Single and paired substitutions in a minibinder against an ArsR family regulator

The target was an ArsR family transcriptional regulator from Deferribacter desulfuricans, possibly a single domain of it: MFYNENMETLLEEIKNKKLVLDVFKALSNELRLDIVQSLSKSPKYVNDLQEEFSNYDPTSISKQLAVLKNSGIVDSVREGKKIKYYLKLDCVGKMIMCIDSH

The starting design was a 94-residue minibinder: PESESFSTFFDQNDAAFDEFERSMAEAFARFAERTGADRDDRNLLIHAMFEKAIVVSSESGSEESIRERFEYFEHILESGDDPDTILEAIEALP

Computed backbone of the complex, before any changes:
Amino acid sequence: MFYNENMETLLEEIKNKKLVLDVFKALSNELRLDIVQSLSKSPKYVNDLQEEFSNYDPTSISKQLAVLKNSGIVDSVREGKKIKYYLKLDCVGKMIMCIDSH
Amino acid sequence: PESESFSTFFDQNDAAFDEFERSMAEAFARFAERTGADRDDRNLLIHAMFEKAIVVSSESGSEESIRERFEYFEHILESGDDPDTILEAIEALP
Repeated sequence: MFYNENMETLLEEIKNKKLVLDVFKALSNELRLDIVQSLSKSPKYVNDLQEEFSNYDPTSISKQLAVLKNSGIVDSVREGKKIKYYLKLDCVGKMIMCIDSH
Repeated sequence: PESESFSTFFDQNDAAFDEFERSMAEAFARFAERTGADRDDRNLLIHAMFEKAIVVSSESGSEESIRERFEYFEHILESGDDPDTILEAIEALP
């Protein structure tokens, strides 16, 4: 019997199926995965992400950030003329690392 | 019948969406060269534009409504002169 120490947790129904599906769809892209991994380490300004992923056009980086924000995975804050992104769903970062370790 | 969701739009229109992304990158390059807009101005504009396009996709869902919004964004980048004025107009969109 594997991990039935908390039957309530293992038997709990998915309560927000739309959110979960939107998250998995948003993560089904190589660049978006890399951006999420980067933000799991620290919040970053858009300029920092554009430099980190300089093999992509800056417009593409901005598009992918908007997709991630709309799915609820990341969020942003405006600091003057700068835009700072951060991982809103910390659990997504942990899930990716869990999957990758196997 | 309406196109329903952002995810449905992306799944059905990957090639068209990539073409729009490419068209926007070209429009921003021309805008920056013509106006002297700096990197921060361009970042504010393009992020606001994608956020407003995604809202249309999520709520109304019609392919035509989404295309109209993208065409509007390209038009204001082609004809506009002031990043702050353009940003205000974009942020005022429903």

The site comprised a helical surface of the target, including V46, N47 and much of T59 to N70, and an adjoining strand and loop region bearing R78, K81, K82, I83 and Y85. The binder engaged it mainly through helices 1 and 2. All structures and binding outcomes were computational predictions, not experimental measurements. Each round altered the current lead, initially the starting design.

In round 1, our calculations indicated that S to V at position 7 with A to R at position 25 was neutral toward complex formation. Both original residues had only grazed the target. V7 packed against target K25, A26 and V67, and R25 formed a salt bridge with target D57, yet these additions did not displace the lead.

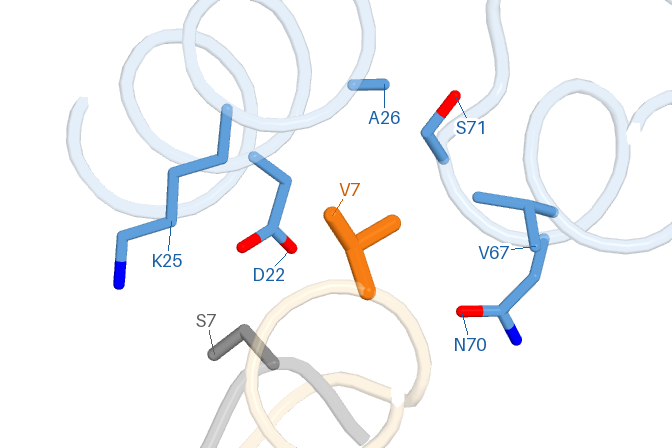
S to V at binder position 7 near target K25, A26 and V67, with the old side chain gray, the new one orange and target residues blue. The close-ups each come from a single predicted structure, whose polar contacts are dashed; only those that persist from model to model count as bonds in the text.

In round 2, the variant with A to V at position 25 was predicted to tie with the current lead on affinity. Valine turned a marginal contact with target T59 into packing, without evident benefit.

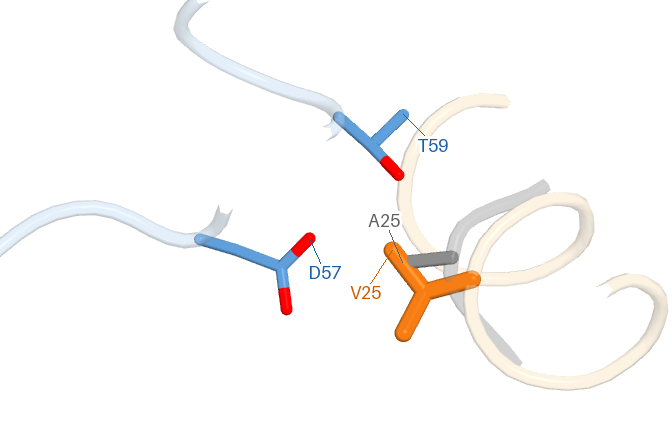
A to V at binder position 25, with target D57 and T59.

For round 3, S to T at position 7 with L to R at position 44, the predicted outcome was essentially unchanged affinity. T7 packed against target K25. Leucine had rested on target R78, K81 and I83, whereas R44 retained only K81 and brought a like charge near it, a cost that was apparently small or offset.

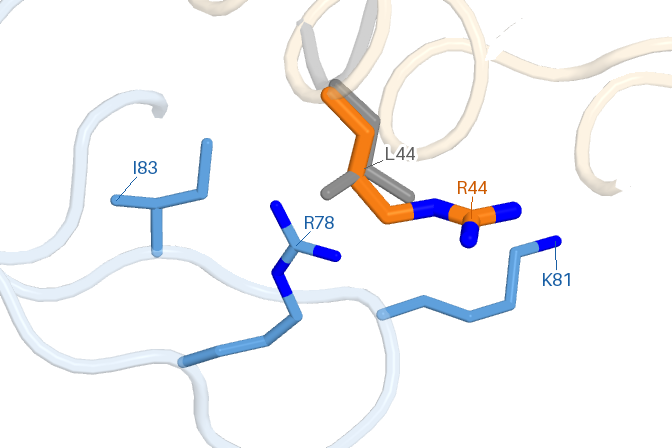
L to R at binder position 44, with target R78, K81 and I83.

In round 4, calculations indicated that E to A at position 21 with L to Q at position 44 strongly disfavored complex formation. Alanine gave up the glutamate's hydrogen bonds to target S60 and salt bridge to target K63. Q44 hydrogen-bonded to the target G80 backbone but left R78 and I83. Since R44 had shed the same packing with little consequence, position 21 was the likelier cause.

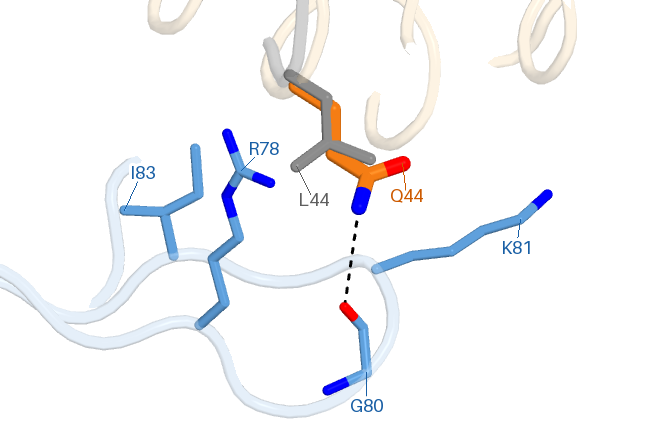
L to Q at binder position 44, with target R78, G80, K81 and I83.

In round 5, the variant combining E to D at position 51 and L to F at position 87 lost to the current lead on predicted affinity. The shorter D51 kept the salt bridge to target K69 but no longer packed against it, while F87 gained packing on target R78. Binder R39 and H47 also lost hydrogen bonds, so the cause remained unresolved.

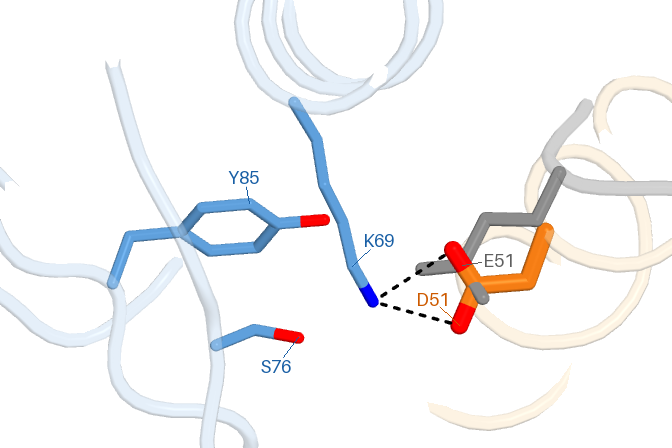
E to D at binder position 51, with target K69, S76 and Y85.

For round 6, R to S at position 39 with F to W at position 50, the model predicted no appreciable change in affinity. S39 kept a hydrogen bond to target N47 but lost the arginine's links to target Q50 and E51; binder R42 now bonded to Q50, possibly compensating. W50 retained target K63 and exchanged T59 and S62 for A66.

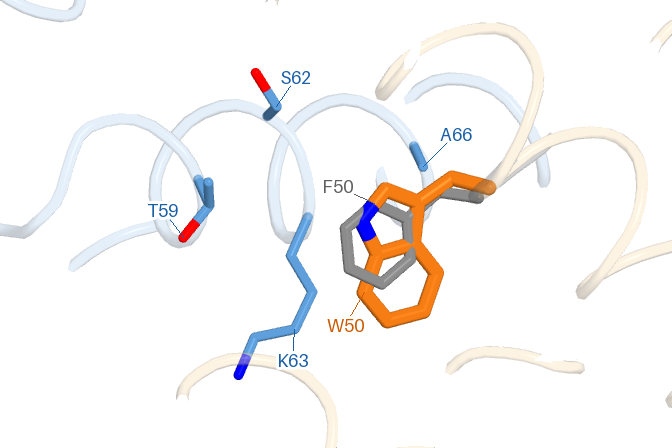
F to W at binder position 50, with target T59, S62, K63 and A66.

In round 7, our calculations indicated that E to V at position 21 disfavored complex formation. Valine packed against target T59, S60 and K63 but could form neither the hydrogen bonds nor the salt bridge. This isolated substitution suggested, in agreement with round 4, that the carboxylate mattered and packing could not replace it.

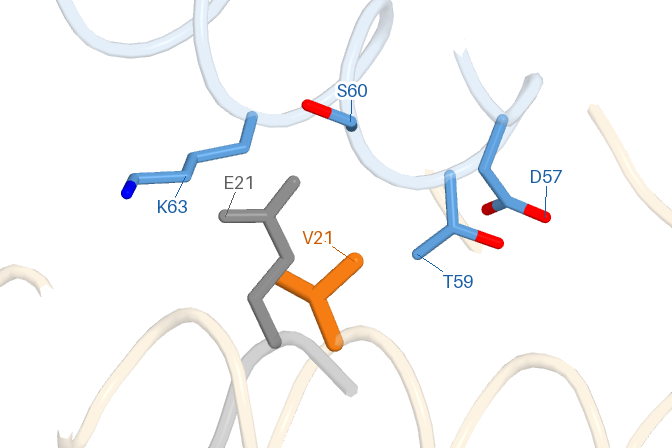
E to V at binder position 21, with target D57, T59, S60 and K63.

In round 8, the variant with F to L at position 50 matched the current lead in predicted affinity. Leucine kept target S62 and K63 and traded T59 for A66, implying that an aromatic ring was not required.

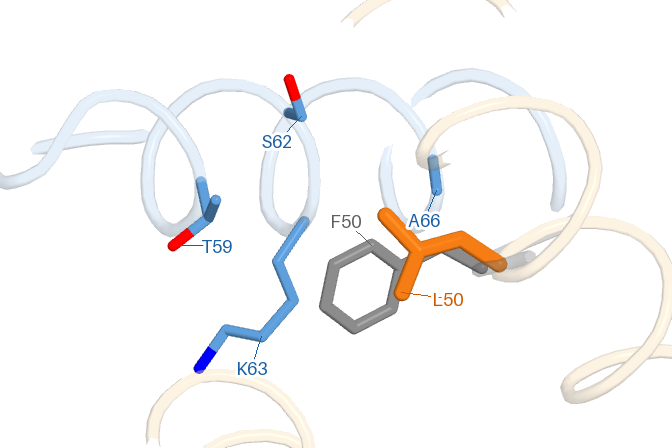
F to L at binder position 50, with target T59, S62, K63 and A66.

For round 9, H to L at position 47 with I to F at position 54, the computed affinity was about the same. Leucine preserved most of the histidine's packing but lost its hydrogen bonds to target S62 and Y85, which may therefore have been dispensable. F54 added target V67 to the isoleucine's contacts with A66 and N70.

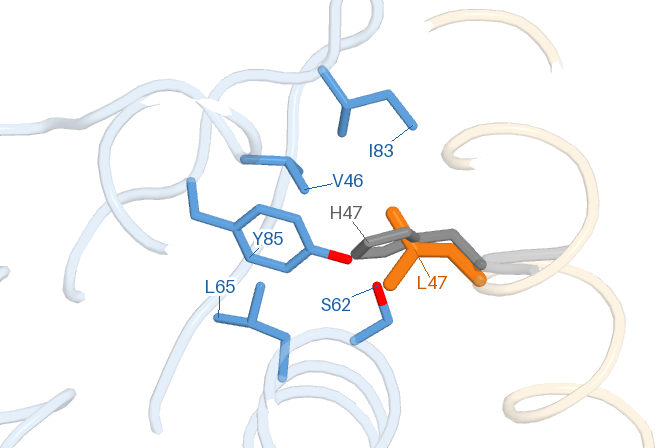
H to L at binder position 47, with target V46, S62, L65, I83 and Y85.

In round 10, calculations indicated that H to K at position 47 with S to T at position 79 favored complex formation, and this variant became the lead. The contacts did not explain the gain. K47 still packed against target I83 and Y85, but lost the hydrogen bonds and lay near the like-charged target K69. Position 79, in helix 3, had no stable target contact before or after.

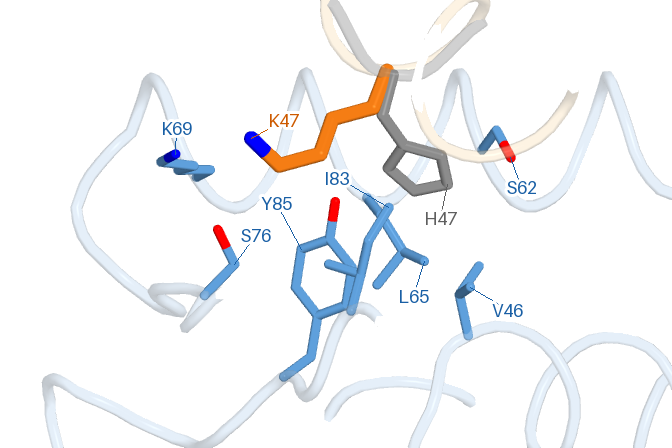
H to K at binder position 47, with target V46, S62, K69, I83 and Y85.

In round 11, the variant with I to M at position 46 beat the current lead on predicted affinity and replaced it. In that lead, isoleucine had packed only against target T59. Methionine also reached target S62, and binder E51 gained packing on target A66. The longer, flexible side chain may have fitted this surface better.

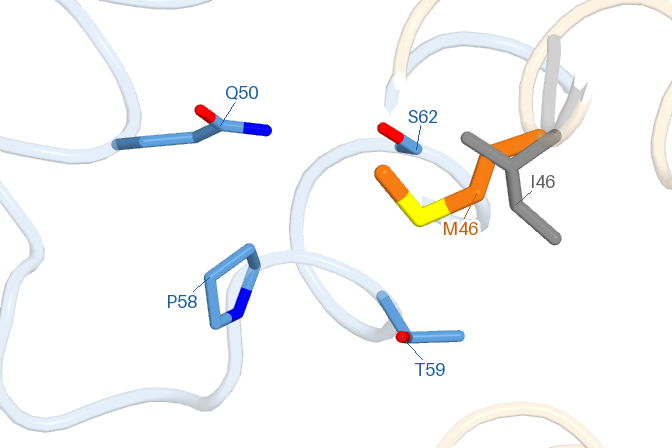
I to M at binder position 46, with target P58, T59 and S62.

For round 12, R to A at position 39 with N to D at position 43, the prediction was little change in affinity. Alanine lost all of the arginine's contacts. D43 kept target V46 and Q50 but not the hydrogen bond to N47. Binder R42 again engaged target Q50 and P58, perhaps standing in for R39.

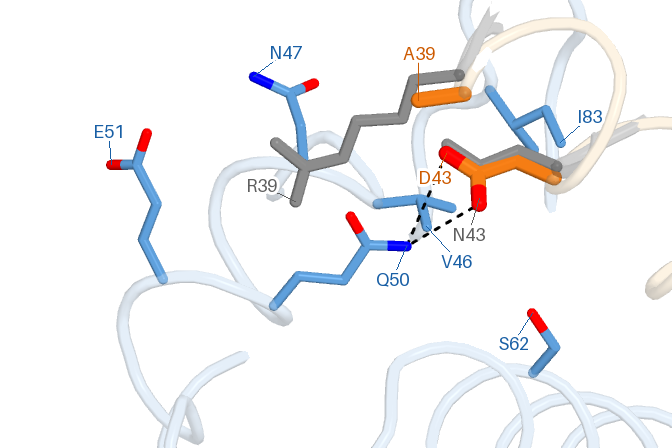
R to A at binder position 39 and N to D at position 43, with target V46, N47, Q50 and E51.

In round 13, our calculations indicated that M to L at position 24 with F to W at position 50 favored complex formation, and both were carried forward. L24 lost a faint contact with target T59, and W50 kept target K63 but also left T59. Elsewhere, binder S7 gained a hydrogen bond to the target A26 backbone and binder F10 packed against K63, while R39 lost hydrogen bonds. The benefit may have been indirect, and neither substitution could be credited alone.

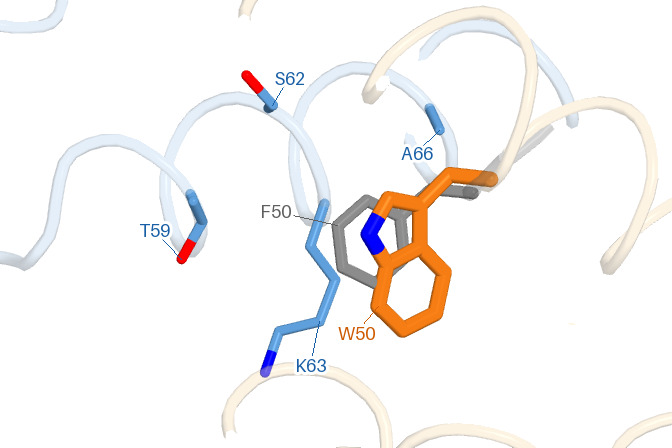
F to W at binder position 50, with target T59, S62, K63 and A66.

In round 14, the variant with R to Q at position 39 tied with the current lead on computed affinity. Glutamine packed against target P58, giving up N47 and the salt bridge to target E51. As in rounds 6 and 12, the arginine appeared replaceable.

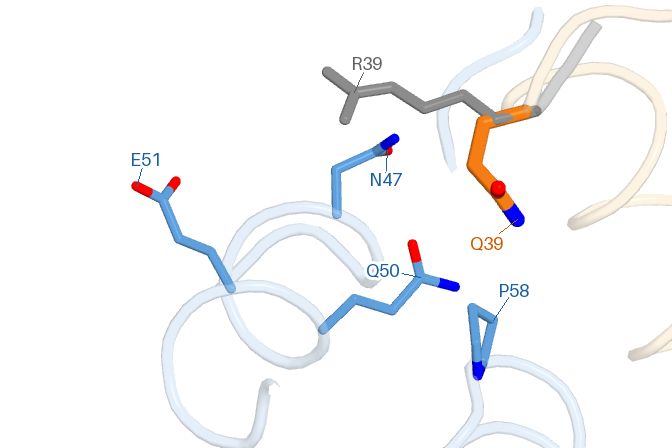
R to Q at binder position 39, with target N47, Q50, E51 and P58.

For round 15, F to S at position 6 with L to K at position 87, the predicted outcome was a large loss of affinity. The binder shifted on the target. F6 had lightly touched target V67 and N70, whereas S6 lay by N47 and E51, and K87 lost a slight contact with target R78. Such weak original contacts hardly explained the loss; these hydrophobic residues may instead have supported the binder's fold or orientation.

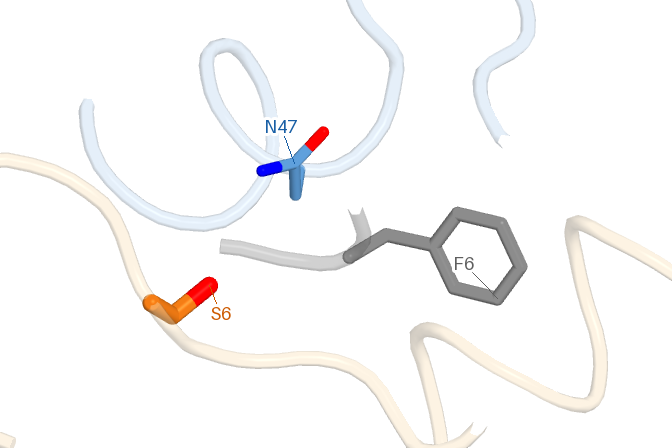
F to S at binder position 6, with the old binder laid onto the new pose and target N47 drawn.

In round 16, calculations indicated that A to D at position 25 disfavored complex formation. Aspartate kept the packing on target T59 but placed a negative charge near target D57. Repulsion was a plausible cause, since valine and arginine had been tolerated here.

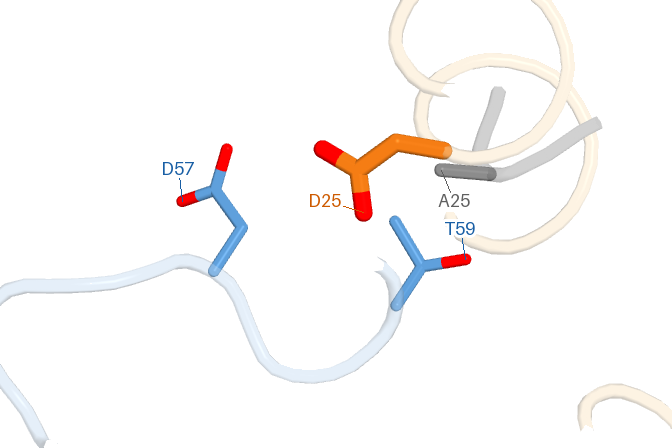
A to D at binder position 25, with target D57 and T59.

In round 17, the variant with E to Q at both positions 4 and 51 fell behind the current lead on predicted affinity. Q4 lost only a marginal contact with target K18, whereas Q51 lost both packing and the salt bridge with target K69. Together with round 5, this suggested that position 51 needed both the length and the charge of glutamate, although neither round isolated it.

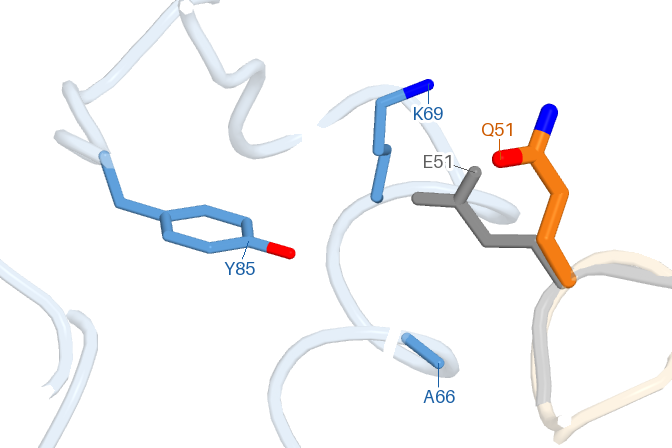
E to Q at binder position 51, with target A66, K69 and Y85.

The best design was the round 13 variant, which carried L24, M46, K47, W50 and T79 and was predicted to bind far better than the starting design, with a confidently modelled interface: PESESFSTFFDQNDAAFDEFERSLAEAFARFAERTGADRDDRNLLMKAMWEKAIVVSSESGSEESIRERFEYFEHILETGDDPDTILEAIEALP

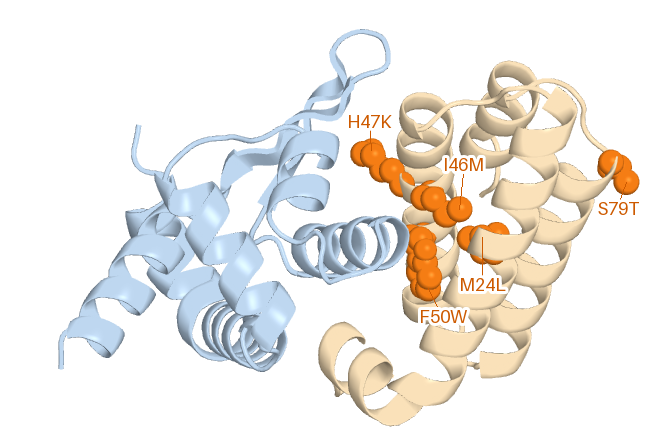
The final complex, with the target pale blue, the binder pale orange and side chains that differ from the start as orange spheres.

Overall, the predictions favored acidic binder residues facing the target's lysines, most clearly E21, which paired with K63 and hydrogen-bonded to S60, and probably E51 against K69. Binder D18, D38, D40 and D41 formed further salt bridges to target K63, K81 and K82 but were never varied. Packing came from binder F10, L44, W50 and I54, and from position 46, where methionine was preferred to isoleucine beside target T59. Position 50 accepted several large hydrophobic side chains, position 39 was permissive, and position 47 did not appear to need histidine. The predictions argued against removing the carboxylate at position 21, placing an acid at position 25 near target D57 and, less certainly, shortening or neutralizing binder E51 or making F6 and L87 polar together.